Scientist: The target is an Acinetobacter DUF3887 domain-containing protein, possibly just one domain of it. Our binder is a nanobody, numbered sequentially rather than by an antibody scheme.

Target: MKMKLVALSAVMFLASCDQIGKQALNSVPDPSPEQEQVAQEVFNHLRHAEFDALTENFTPELQAKVSEKNNKKLKKLAKSLPQVDYKTKKIVSKHFTEAEGKPSEYKVSYEYAYPDNLVQYDVSFDKPAGSAKIHDINIQIFGK

Starting nanobody: EVQLVESGGGLVQAGGSLRLSCVASGINFILDRVAWYRQPPGNERDWVATIADDRIFYADSVKGRFTVSRDNAKNTLYLQMNSLEPEDTATYYCWDLRNRIWGQGTLVTVSS

Predicted starting complex, target first:
């Protein structure tokens, strides 16, 4: 179902600086329920250093890339994460890049707010409502 | 088209102060998740400070010396740098998460 004009209409209300930013964010579809579930599962597995479980959700290409380095990148990311529970979680960026002759990329940035930190968790999929296999992840931590 | 342009870099003596600016231009711009990074000569880009909505975070190396702020009416992010040290020498970049863009950078050189 490619045309959800109702969803686009909901995004097209009034442009202020905040409204323009919110409208732009909502013009790229949210992850599907399956993509959202996988993103959350991978983050939880990463927090608990459960690398076998978390890599089941990676594309074969990403699995090979991380295992080639004995999961060094994943171990570094897991070590950096706060060990307390987060207070809030929300999507703060959605981007879909599609160019002729290049693989598409759907990148979702989640923000996990902690008492002393802010964790930005980037997850890449092939496209909105596409596969739930993860093509790449990244973590940026602000604060301690 | 969205652009970030840094300015205010230059040569300053240790112990001195400098204020950097990052002006955002283009349509549909909101400075809700913005950051300063720096790249020392011959090294990788390091995180310096972040504003996310009303929360502000600093790298340990700059806490107490640097202050990040923004003026939404001017679409400008600022970095006030005080008590500068030679190890603060770097090209300073601003970053906007919403549009996933970097500025071109402004060079800060701190002489001993």
């Amino acid at each position: 179902m490619k045309m959800k004009l109702v969803a686009l209409s909901a995004v097209m209300f009034l442009a202020s600086c905040d409204q323009i930013g919110k409208q732009a964010l909502n013009s790229v579809p949210d992850p599907s329920p399956e993509q959202e579930q996988v993103a959350q599962e991978v983050f939880n597995h990463l927090r608990h250093a459960e690398f076998d479980a978390l890599t089941e959700n990676f594309t074969p290409e990403l699995q090979a890339k991380v295992s080639e380095k004995n999961n060094k990148k994943l171990k570094k990311l897991a070590k950096s994460l706060p060990q307390v529970d987060y207070k809030t979680k929300k999507i703060v960026s959605k981007h879909f890049t599609e160019a002729e002759g290049k693989p598409s990329e759907y990148k979702v940035s989640y923000e996990y707010a902690y008492p002393d930190n802010l964790v930005q968790y980037d997850v890449s999929f092939d496209k909105p409502a596409g596969s739930a296999k993860i093509h790449d992840i990244n973590i940026q931590i602000f604060g301690k | 088209e969205v652009q970030l342009v840094e300015s205010g870099g230059g040569l300053v003596q240790a112990g001195g102060s400098l204020r950097l600016s990052c002006v955002a231009s283009g349509i549909n711009f909101i400075l809700d998740r913005v950051a300063w990074y720096r790249q020392p000569p011959g090294n990788e880009r390091d995180w310096v400070a972040t504003i996310a909505d009303d929360r502000i975070f600093y790298a340990d190396s700059v806490k107490g010396r640097f202050t990040v702020s923004r003026d939404n009416a001017k679409n400008t992010l600022y970095l006030q740098m005080n008590s500068l040290e030679p190890e603060d020498t770097a090209t300073y970049y601003c970053w906007d998460l919403r549009n996933r863009i970097w500025g071109q950078g402004t060079l800060v050189t701190v002489s001993s």

Where is the site?

Colleague: Mostly on the target's strands, which offer greasy Val92, Leu118 and Phe142 alongside charged Lys107, Glu111 and Asp122. All structures and binding outcomes here are computed from models, not measured.

Scientist: I'm worried the first step, R33S+R98A, might wreck binding. Should I be?

Colleague: Yes, predicted binding is far worse. In CDR1, Arg33 lies against target Val92 and forms a salt bridge with Glu111, while CDR3's Arg98 only grazes the target. The variant has no reliable placement. Losing that bridge is a plausible cause, but neither replacement is tested alone.

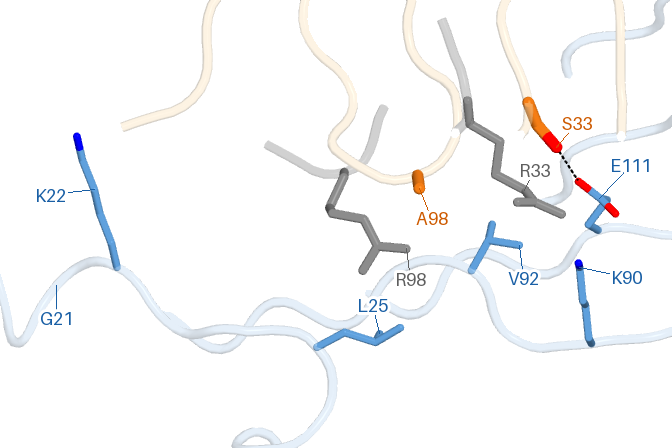
R33S+R98A near target Lys22, Val92 and Glu111, with old side chains gray, new ones orange and target residues blue. Here and below, any dashes link polar atoms that lie close in one sampled model; the text follows the consensus of the predictions, so the two can differ.

Scientist: R98K+R100F: good idea or bad?

Colleague: Good, predicted affinity rises. In CDR3, Lys98 makes backbone hydrogen bonds to target Ser93 and His95. Phe100 gives up arginine's salt bridge to target Asp122 and hydrogen bond to Ser109, but rests against His95, Lys107 and Asp122 with no positive charge to repel Lys107. The pose shifts, and binder Arg55 trades hydrogen bonds to the target backbone for a bridge to Glu111. Both replacements enter the running best, with the credit shared.

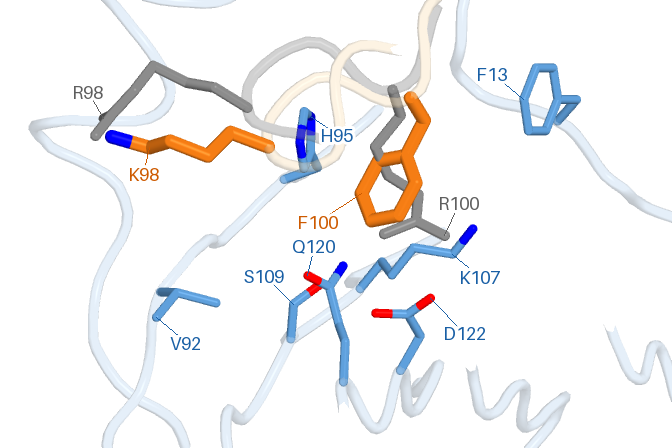
R98K+R100F near target His95, Lys107 and Asp122, with the old binder laid onto the new pose.

Scientist: Does L97F bind better or worse than the running best?

Colleague: Far worse, by prediction. CDR3's Leu97 sits against target Gln120 and Phe142, with a backbone hydrogen bond to Gln120. Phenylalanine touches both but loses the bond, and the shifted binder also loses Lys98's bond to target His95. The ring seems awkward in this setting.

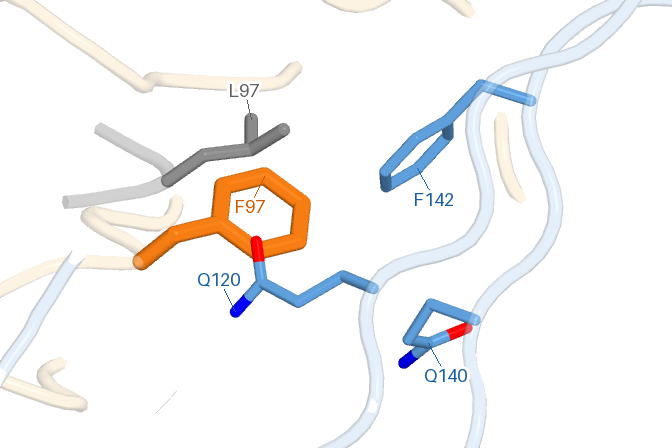
L97F beside target Gln120, Gln140 and Phe142.

Scientist: Should I worry about F57W+L97P?

Colleague: Yes, binding is predicted to fall sharply, with no convincing pose. CDR2's Phe57 covers target Asn117, Leu118, Phe142 and Gly143. Tryptophan might crowd that patch, while proline restricts the backbone at 97 and cannot donate a hydrogen bond. Either could be responsible.

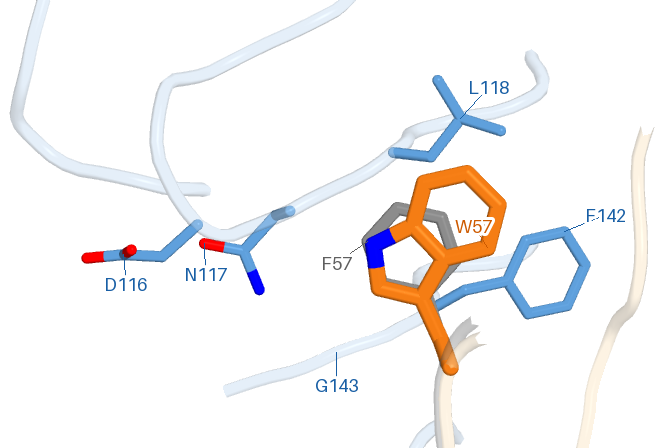
F57W near target Asn117, Leu118 and Phe142, with the variant laid onto the earlier pose.

Scientist: Is N99Y a good idea?

Colleague: It's neutral, as predicted binding holds steady. CDR3's Asn99 brushes target His95, whereas tyrosine leans on Leu25, with no evident gain. Asparagine stays.

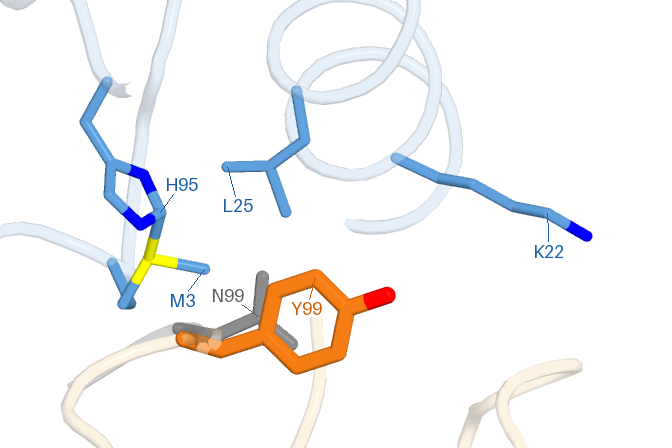
N99Y near target Leu25 and His95.

Scientist: Better or worse with I27L+F100S?

Colleague: Neither, modelled binding is about equal. CDR1 position 27 makes no lasting contact either way. In a shifted pose, Ser100 replaces the ring's packing with a hydrogen bond to target Lys107. That suggests an aromatic isn't essential there, though the running best keeps it.

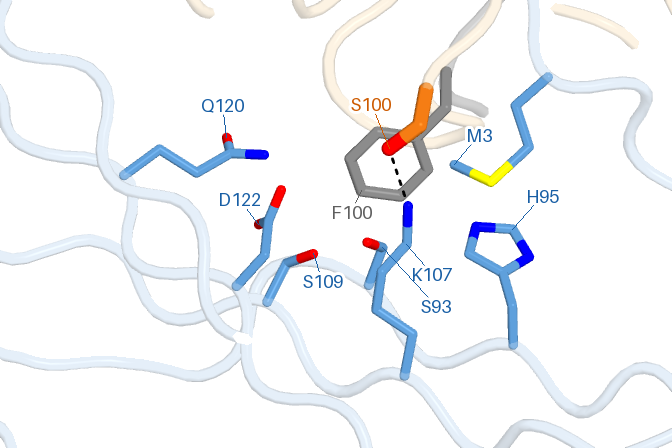
F100S near target His95, Lys107 and Asp122.

Scientist: Could L97R+I101T ruin binding?

Colleague: No, the prediction hardly moves. Arg97 retains leucine's backbone bond to target Gln120 and contact with Phe142, adding a side-chain bond to Gln120 and a salt bridge to Glu111. But the pose shifts and binder Arg55 loses its own Glu111 bridge, so the gain may be just an exchange. CDR3 position 101 has no steady contact before or after. Neither replacement is kept.

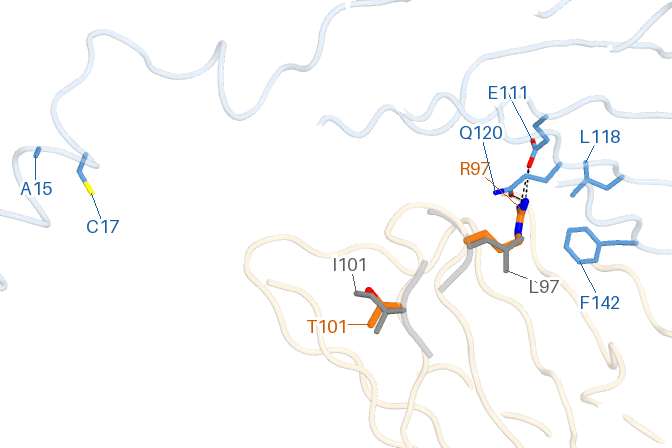
L97R+I101T with target Glu111, Gln120 and Phe142.

Scientist: Good or bad idea, L97Y?

Colleague: Bad, predicted binding drops steeply and no dependable pose emerges. As with phenylalanine, a rigid ring may fit poorly by target Gln120 and Phe142 in this design, where flexible arginine can adapt.

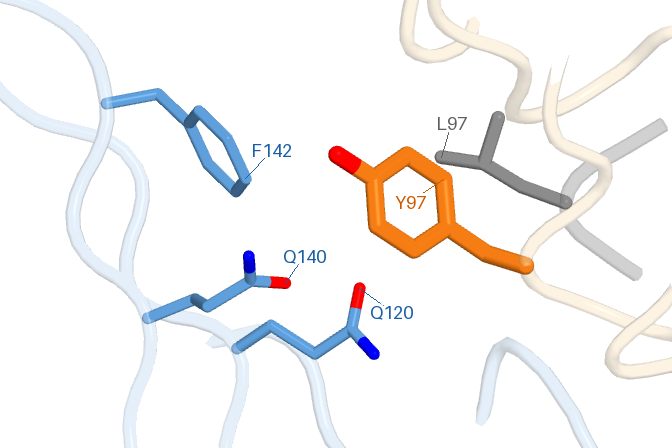
L97Y beside target Gln120, Gln140 and Phe142.

Scientist: Tell me how R55K compares with the running best.

Colleague: It's predicted to bind worse. CDR2's Arg55 bridges to target Glu111 and lies along Leu118. Lysine loses both and merely skims Ala113 as the pose shifts. Charge alone seems insufficient, and arginine's reach and flat tip probably matter.

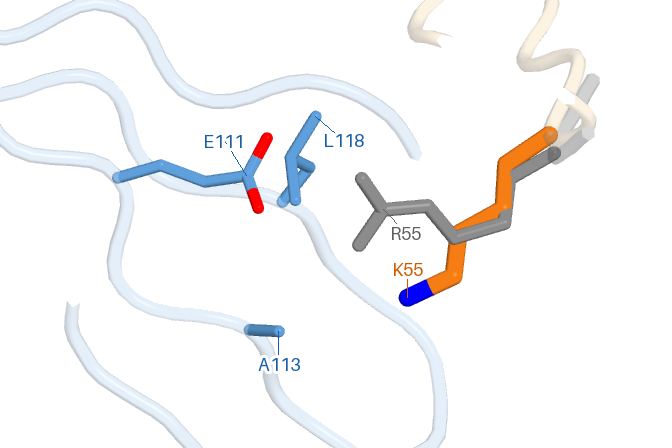
R55K near target Glu111, Ala113 and Leu118.

Scientist: I'm uneasy about N28G. Should I be?

Colleague: No, it's expected to enhance binding. CDR1's Asn28 has no stable contact, and glycine only grazes target Lys22, so contacts don't explain it. Added loop flexibility might permit the accompanying pose shift. Gly28 joins the running best.

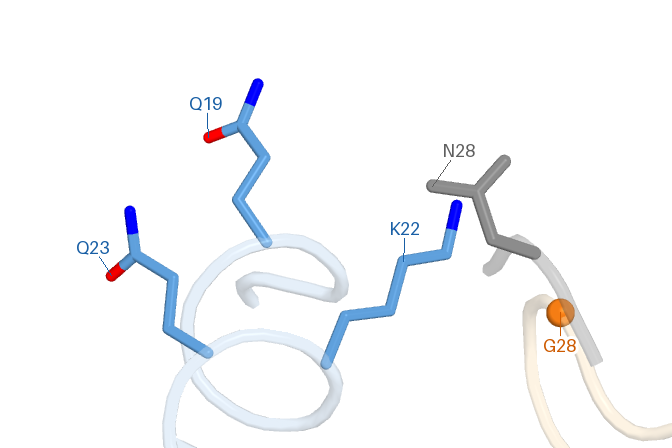
N28G near target Gln19, Lys22 and Gln23.

Scientist: And N99L, good or bad?

Colleague: Bad, predicted affinity falls. Asparagine lightly touches target Leu25 and His95, leucine only His95, and neighboring binder Lys98 loses its backbone bond to His95. Since tyrosine is tolerated earlier, that lost bond is a likelier cause than side-chain size.

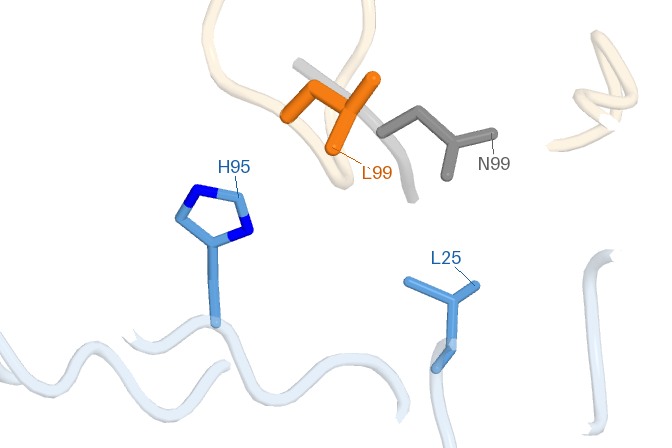
N99L near target Leu25 and His95.

Scientist: Does W95S leave binding better or worse?

Colleague: Better, in the model. CDR3's Trp95 hardly reaches target Gln140, serine makes no steady contact, and binder Leu97 stops lying against target Gln120. No new contact explains the gain, though removing bulk may ease the fit. Ser95 is carried forward.

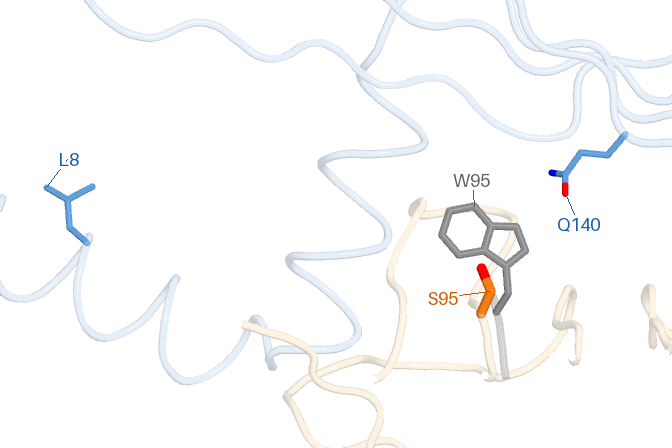
W95S with target Leu8 and Gln140.

Scientist: Should I worry about L97F on this running best?

Colleague: No, predicted binding is about unchanged. This time Phe97 preserves the backbone bond to target Gln120 and touches both Gln120 and Phe142, while binder Arg33 gains a hydrogen bond to Gln120. Ser95 may leave room for the ring, although Gly28 is also new since step three. Leucine stays.

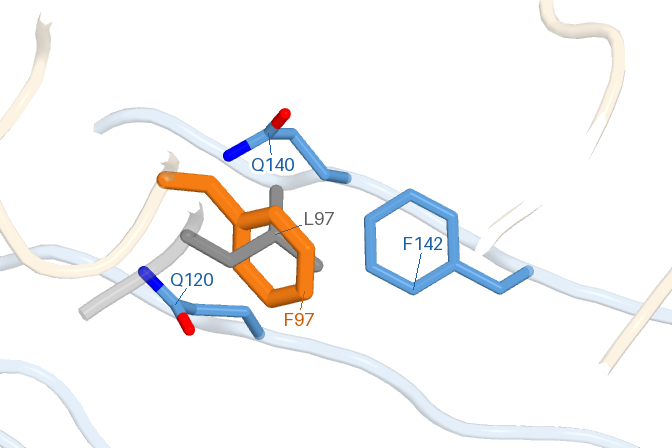
L97F beside target Gln120, Gln140 and Phe142.

Scientist: Is G28P a good idea or a bad one?

Colleague: Neither, computed binding holds. Neither residue keeps a steady target contact. Rigid proline matching glycine weakens the flexibility explanation, so perhaps shedding asparagine is what helps. Glycine remains.

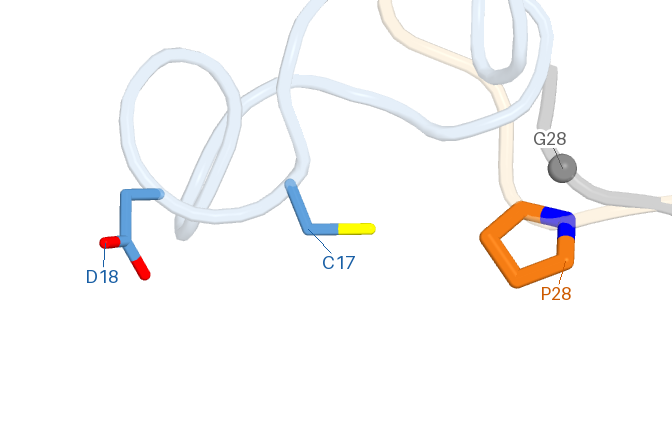
G28P with target Cys17 and Asp18.

Scientist: Better or worse with I27W?

Colleague: About equal, by prediction. Even tryptophan finds no lasting target contact from this CDR1 position, so isoleucine stays.

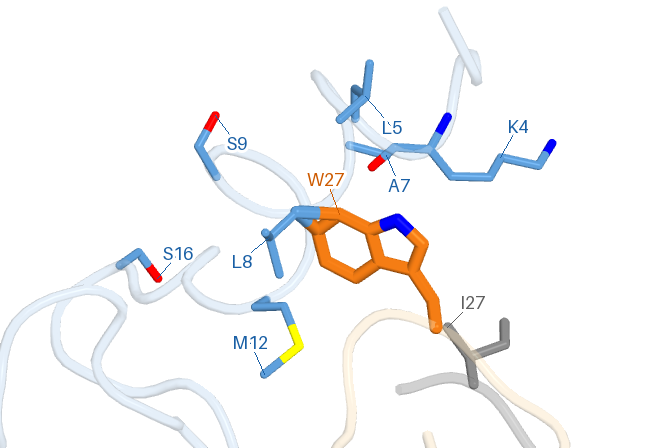
I27W with target Leu5, Leu8 and Met12.

Scientist: Might R33I+R55W wreck binding?

Colleague: Yes, predicted binding is far worse, with no trustworthy pose. Both arginines bridge to target Glu111, with Arg33 also against Val92 and Arg55 against Leu118. Hydrophobic side chains could supply packing but cannot pair with the glutamate. That probably hurts, though I can't apportion the loss.

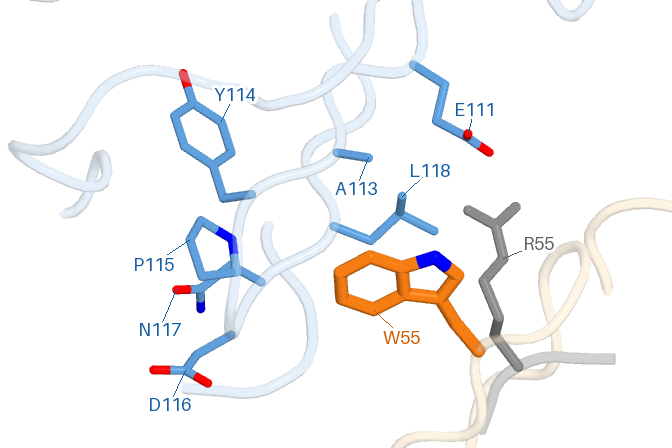
R55W near target Glu111, Ala113 and Leu118.

Scientist: Which design is best overall?

Colleague: The one carrying N28G+W95S+R98K+R100F. It's predicted to bind far better than the start, with a confidently modelled interface.

Final nanobody: EVQLVESGGGLVQAGGSLRLSCVASGIGFILDRVAWYRQPPGNERDWVATIADDRIFYADSVKGRFTVSRDNAKNTLYLQMNSLEPEDTATYYCSDLKNFIWGQGTLVTVSS

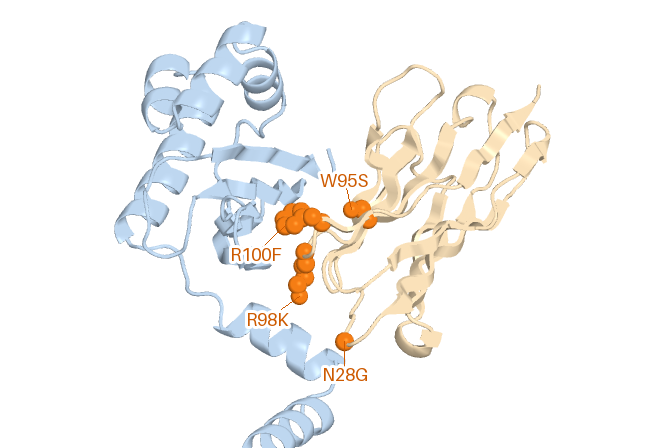
The final complex, with the target pale blue, the binder pale orange and side chains that differ from the start as orange spheres.

Scientist: So what does this target want?

Colleague: The predictions favor arginines at binder positions 33 and 55, pairing with target Glu111. Binder Trp47, Thr50, Phe57 and Leu97 surround target Phe142 with largely nonpolar surface, and framework Tyr37 hydrogen-bonds to target Gln140, though positions 37, 47 and 50 are never varied. CDR3 does best with backbone bonds from Leu97 to target Gln120 and from Lys98 to Ser93 and His95. It also favors small serine over tryptophan at 95 and, tentatively, an uncharged residue at 100 beside target Lys107. Glycine or proline suits binder position 28, while 27 is permissive.

The predictions argue against removing the Glu111 partners, lysine at 55, leucine at 99, F57W+L97P together, and rings at 97 in designs that retain Trp95 and Asn28.